The target is a HEAT repeat-containing protein from Actinomycetes: MVQGFDAAMRLMRSRDPQRQEDGFAQLRAHAADYIAALIEQFENEQQDQGLRRWLLELIAEAESSAALPVLAAQLDNADESLRESAIAGLTRLATPEARSTLWRARANGTIA

The starting design is an 84-residue minibinder: MLNLNLNEKDRPEDPKELKKIVVKVYIKGVKQAVKAYKQEKKKIRDAGLSGEETEKRLAKAEKDFIIDLQVGFQHFLDDMRDAN

Modelled complex:
Amino acid sequence: MVQGFDAAMRLMRSRDPQRQEDGFAQLRAHAADYIAALIEQFENEQQDQGLRRWLLELIAEAESSAALPVLAAQLDNADESLRESAIAGLTRLATPEARSTLWRARANGTIA
Amino acid sequence: MLNLNLNEKDRPEDPKELKKIVVKVYIKGVKQAVKAYKQEKKKIRDAGLSGEETEKRLAKAEKDFIIDLQVGFQHFLDDMRDAN
């Protein structure tokens, strides 16, 4: 059981795949509550692409308007997983601004 | 705002040619919005939900699609204005 954000992040950064999955599941249950911290972790992590993918998936599932800029920034990322998480997150958020962002990206050919 | 994801050397200076690109971008946007709407309806119908929940989600998908068309048309109008 995760007692806080830092404990869950330590699990996700461990070398044990099961602990990584446990940390992810614990953060997933509270993603909206931790949205600012999740965004900070994602923006600071530039080396571990697997962790970036998990972090962005959590951010995308949070359904928080605070995530709109970071999600939009990933729409042209070379990493397909980050692009897909960004599209899913903006779709899930569904605000007029999120839908406008997706419209422009599709119309310009940035995404399919 | 004129956000057309163009290389600078590919951007025509003639307003008529720029407007043709604006039209092409808009048409592509509409085609993509229709595709996304059809895919969303399929996912909703395939989800195994109650009839009432299915109807609610289909209504939301339609509302979102209408917003997409409204937003897309506004971008088109703004782009056409900015292409003058």

The site is a helical stretch of the target, from R99 to N108, and the loop that follows. It presents three arginines, R99, R104 and R106, around the aromatic ring of W103. The binder meets it with two helices and an N-terminal loop. All structures are computed, and each effect comes from comparing predicted interfaces, not from measurement. Every swap below is in the binder.

The first variant combines G29→A, H75→R and D79→Q. G29 grazes target W103 and A107, H75 hydrogen-bonds to S100 and R104 while resting against W103 and R104, and D79 forms a salt bridge with R104. The set is predicted to impair binding severely, and no reliable complex emerges. Adding a positive charge and removing a negative one beside R104 may be responsible, as may crowding at position 29.

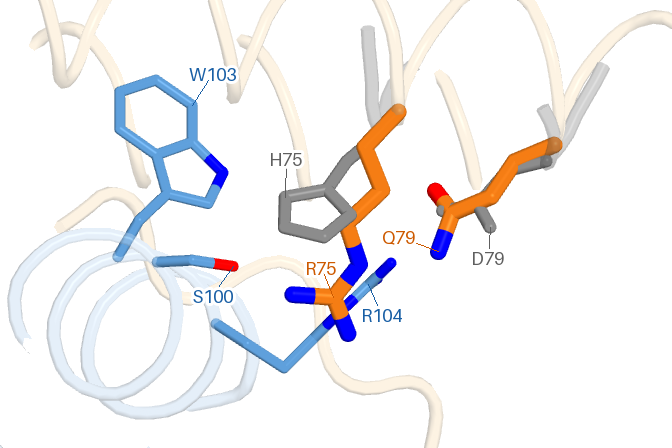
H75→R and D79→Q, overlaid on the earlier pose near target S100, W103 and R104, with old side chains gray, new ones orange and target residues blue. These views use one predicted model apiece and draw its polar contacts as dashes; the discussion ignores those that don't recur across predictions.

V30→F enlarges a first-helix valine that lies against target W103. This single swap is predicted to be strongly deleterious. The binder's placement becomes uncertain, perhaps because a phenyl ring needs more room than the tryptophan leaves.

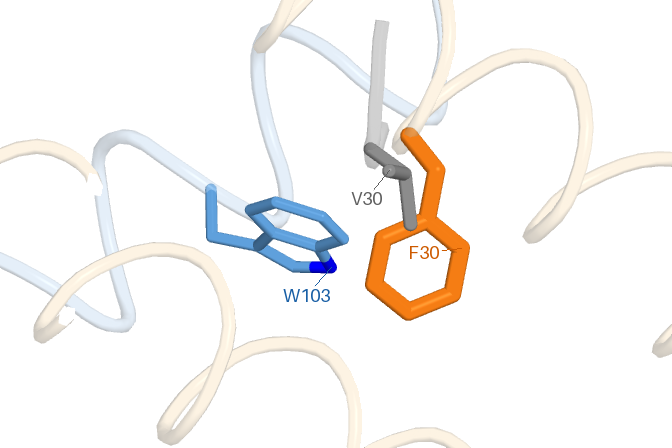
V30→F beside target W103.

Next come K28→V, D68→L and D79→Q. K28 brushes target R106, A107 and G109, while the aspartates pair with R99 and R104, respectively. Predicted binding suffers greatly. There is no dependable structure to inspect, but losing two salt bridges to a positively charged site is a plausible cause.

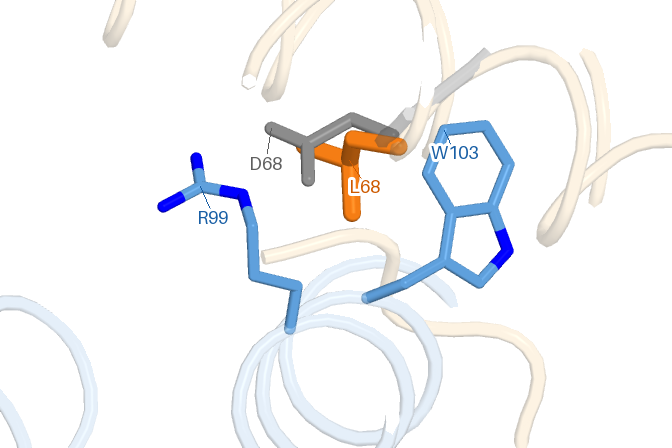
D68→L, superimposed on the earlier pose, with target R99 and W103.

V30→W and H75→F replace two residues touching target W103, of which the histidine also hydrogen-bonds to S100 and R104. The pair is predicted to impair binding sharply, leaving the binding mode unresolved. Phenylalanine cannot make those hydrogen bonds, and tryptophan again adds bulk at position 30, so either could be at fault.

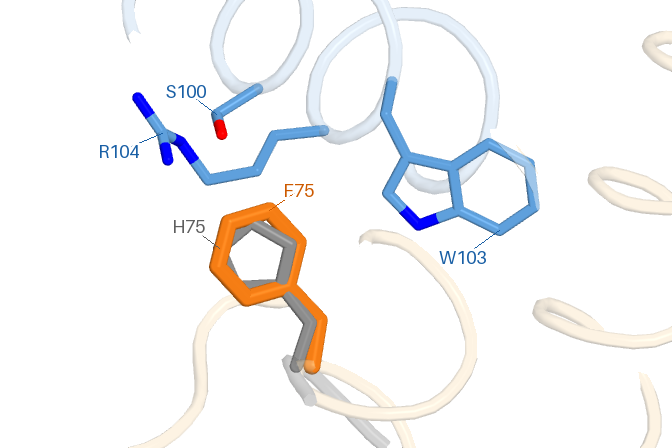
H75→F with target S100, W103 and R104.

Another variant carries L4→V, N5→R and D64→E. In the binder's loop, L4 skims target R104 and N108, and N5 rests on N108; on the second helix, D64 forms a salt bridge with R99. The combination is predicted to be neutral. R5 makes a backbone hydrogen bond with target N108 and also bonds to T110, and E64 keeps the salt bridge. These gains may be offset elsewhere, since binder N3 loses its bond to R104 and D68 its pairing with R99.

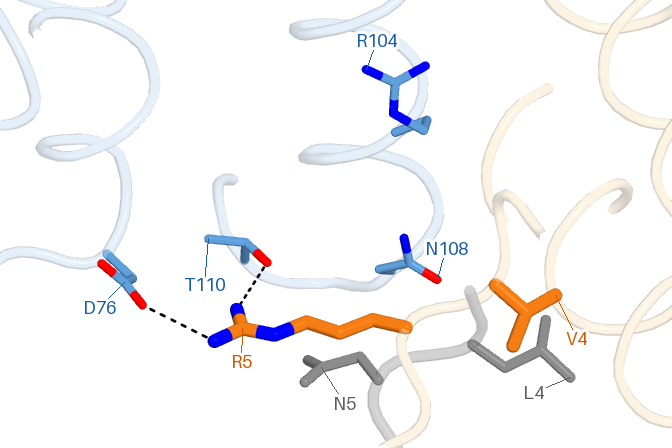
N5→R and L4→V with target D76, R104, N108 and T110.

V71→H alters a second-helix residue in contact with target S100. The swap is predicted to be deleterious, though less so than V30→F. No trustworthy pose results, and the larger, more polar ring may fit poorly where a compact hydrophobic group sits.

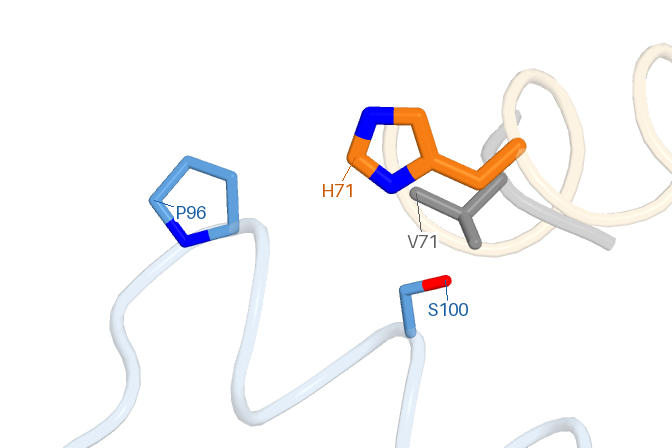
V71→H near target P96 and S100.

N3→K, G29→A and G72→K come together. N3 has a backbone hydrogen bond with target R104, both glycines lightly touch W103, and G29 also grazes A107. A large loss of binding is predicted, with no well-defined complex. The glycines may let both helices approach the tryptophan closely, although neither swap is tested alone.

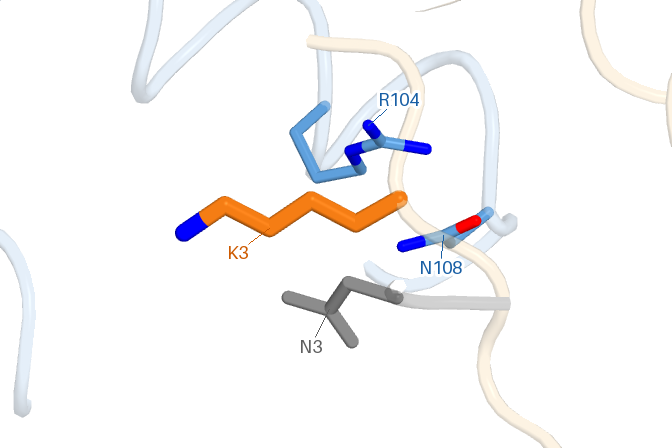
N3→K, placed on the earlier pose, beside target R104 and N108.

V25→S and K28→R, still made on the starting sequence, change the first helix. V25 lies against target A107, and K28 has only glancing contact with R106, A107 and G109. Together they are predicted to improve binding, and both enter the working design. S25 and R28 each hydrogen-bond to the backbone of A107, with R28 also leaning on that residue. Backbone carbonyls near a helix end often lack partners, which may explain why donors suit this spot.

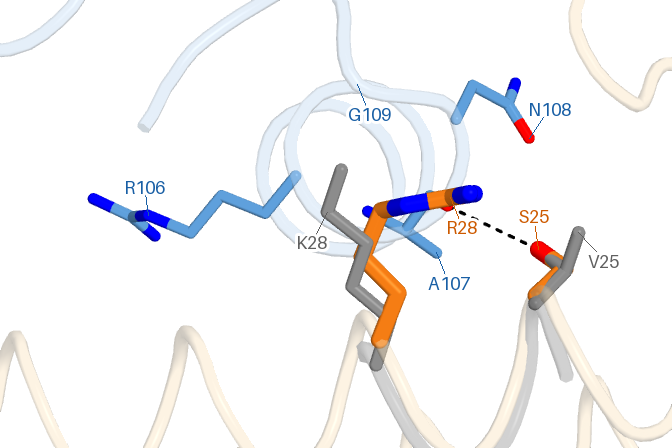
K28→R and V25→S with target R106, A107, N108 and G109.

S25→L, G29→V and Q32→V follow along the same helix. S25 bonds to the backbone of target A107, G29 sits at the edge of W103 and A107, and Q32 rests on R106. The variant is predicted to be highly deleterious and cannot be placed with confidence. Leucine gives up the serine's hydroxyl, and a branched side chain at position 29 could hold the helix off the target.

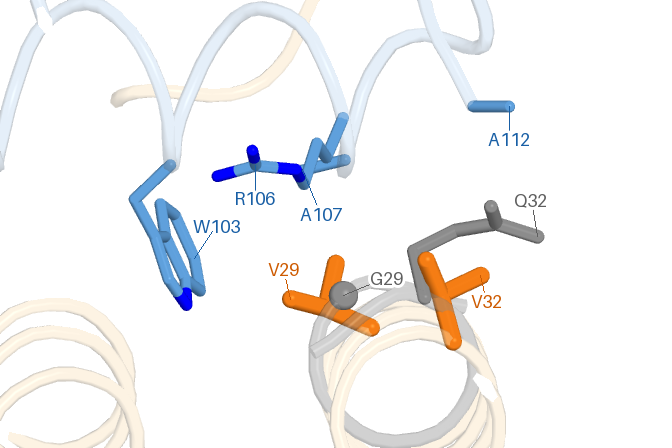
G29→V and Q32→V with target W103, R106, A107 and A112.

In the variant with L4→T, G29→Y and D64→E, the old leucine just reaches target N108, the glycine grazes W103 and A107, and the aspartate pairs with R99. These swaps are predicted to impair binding greatly, and the pose is uncertain. Tyrosine's bulk is the leading suspect, because D64→E and a different swap at position 4 appeared in a neutral variant.

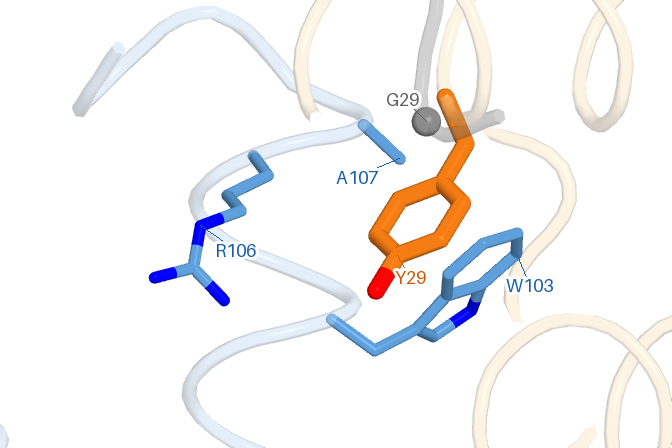
G29→Y with target W103, R106 and A107.

A36→E changes a first-helix alanine that has no steady contact with the target. It is predicted to be strongly beneficial and joins the working design. E36 lies along target R106 and forms a salt bridge with it. Binder D68 now pairs with R106 too, while Q32 meets target I111 and K35 bonds to the backbone of A112. Glutamate probably supplies both the reach and the charge to engage an arginine that had no acidic partner on the binder.

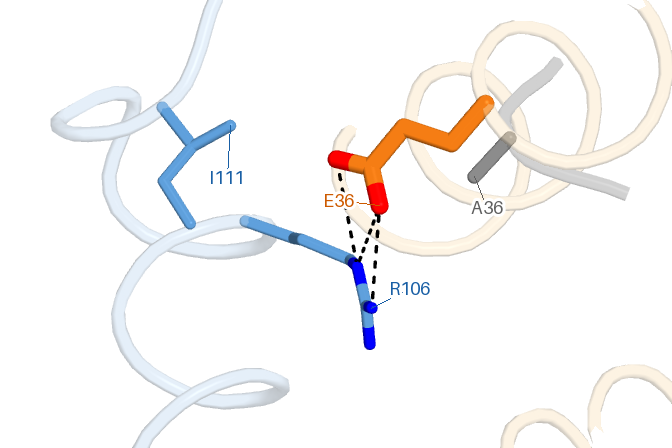
A36→E beside target R106 and I111.

The next swaps are R11→K, Q32→R and H75→R. R11 makes no lasting contact, Q32 touches target R106, I111 and A112, and H75 bonds to S100 and R104 beside W103. Predicted binding falls steeply. K11 stays off the interface, R32 keeps only R106, and R75 retains W103 but loses the hydrogen bonds and brings its charge close to R104. Repulsion and lost contacts probably both contribute.

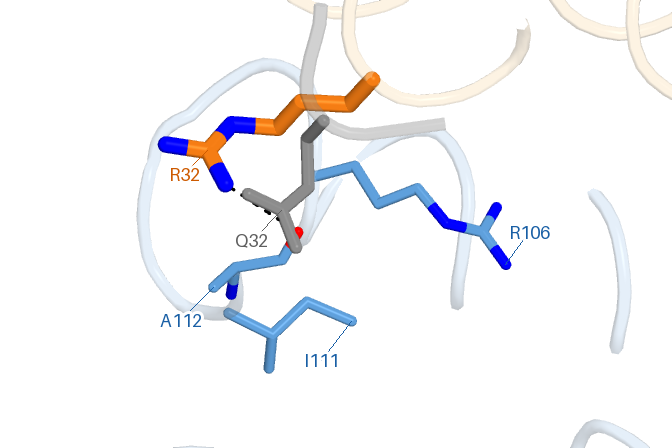
Q32→R with target R106, I111 and A112.

L4→K, V22→I and A33→L affect residues with little hold on the target: L4 brushes R104, V22 has no stable contact, and A33 now only skims W103 and R106. The trio is predicted to improve binding and is carried forward. Only L33 engages the target, settling against R106, while binder D68 loses its bridge to that arginine. Leucine may help by covering the arginine's aliphatic stem, but its effect is not isolated.

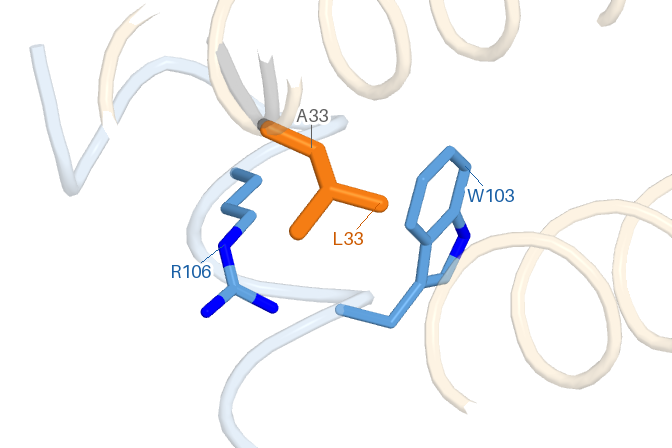
A33→L with target W103 and R106.

N5→S is paired with S25→V, which restores the starting valine. N5 rests on target N108 and bonds to its backbone, and S25 now simply lies against A107. Little change in binding is predicted, so the working design stands. S5 hydrogen-bonds to N108 and V25 keeps the contact with A107, suggesting that both are adequate substitutes. Binder H75 and D79 lose their polar links to R104, and the contacts do not explain why this costs so little.

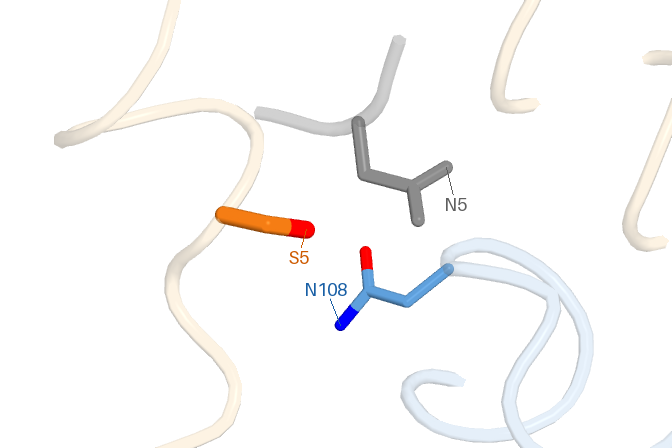
N5→S beside target N108, with the old binder overlaid on the new pose.

Y26→V, L33→Y and D68→W replace residues that contact target W103, R106 and R99, respectively, the last through a salt bridge. The set is predicted to be severely deleterious, and no credible arrangement is found. Reduced cover for W103, a lost charge pair and crowding by two large rings are all possible causes.

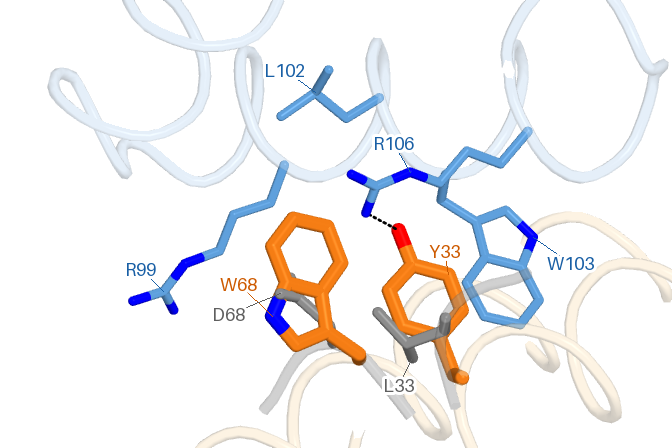
D68→W and L33→Y with target R99, L102, W103 and R106.

K4→P and D10→E change loop residues without steady target contacts, and accompany D64→S, which replaces a salt-bridge partner of target R99. The predicted effect is neutral, and the swaps are not kept. P4 and E10 remain off the interface, while S64 hydrogen-bonds to R99. That bond may suffice with binder D68 still supplying a negative charge.

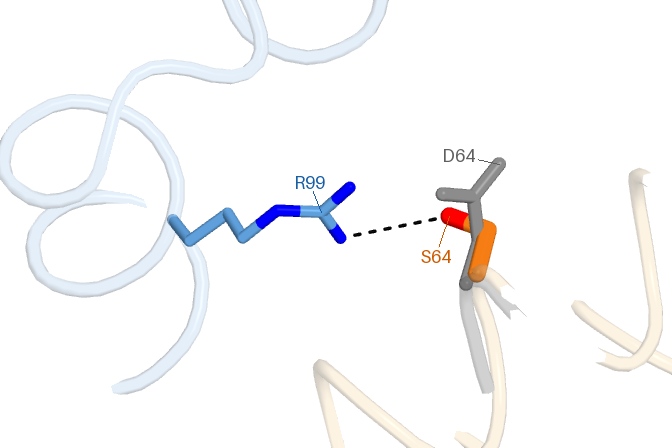
D64→S beside target R99.

The best design overall carries L4→K, V22→I, V25→S, K28→R, A33→L and A36→E. Its interface is modelled with confidence, and it is predicted to bind far better than the start. Its sequence is: MLNKNLNEKDRPEDPKELKKIIVKSYIRGVKQLVKEYKQEKKKIRDAGLSGEETEKRLAKAEKDFIIDLQVGFQHFLDDMRDAN

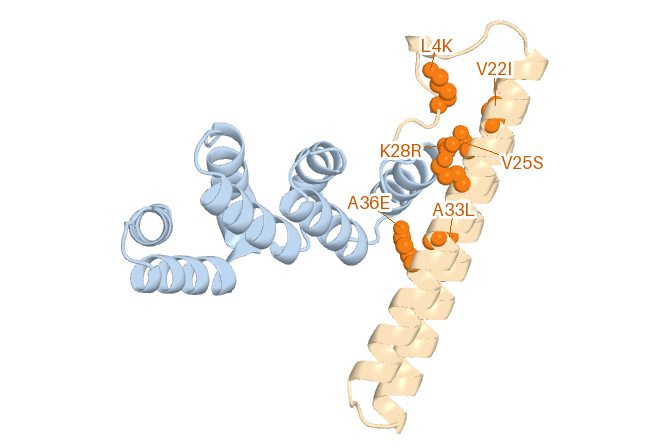
The final complex, with the target pale blue, the binder pale orange and side chains that differ from the start as orange spheres.

The predictions favor a binder that meets this target's arginines with acidic side chains: E36 for R106, D64 and D68 for R99, and D79 for R104. Glutamate at 36 has the clearest support, whereas position 64 also accepts glutamate or serine. Around target R106 and the following loop, the preferred design has leucine at 33 and glutamine at 32. Near A107 it has a hydrogen-bond donor, arginine, at 28 and a small residue, serine or valine, at 25.

Around target W103, the predictions favor keeping the binder's Y26, a compact V30, glycines at 29 and 72, and H75, which combines ring contact with hydrogen bonds. Much of that evidence comes from grouped swaps. They disfavor large rings at 30, histidine in place of V71, and combinations that add a side chain at 29, put arginine at 75 or replace D68 with a hydrophobic residue. Binder loop positions 4, 5 and 10 appear more tolerant.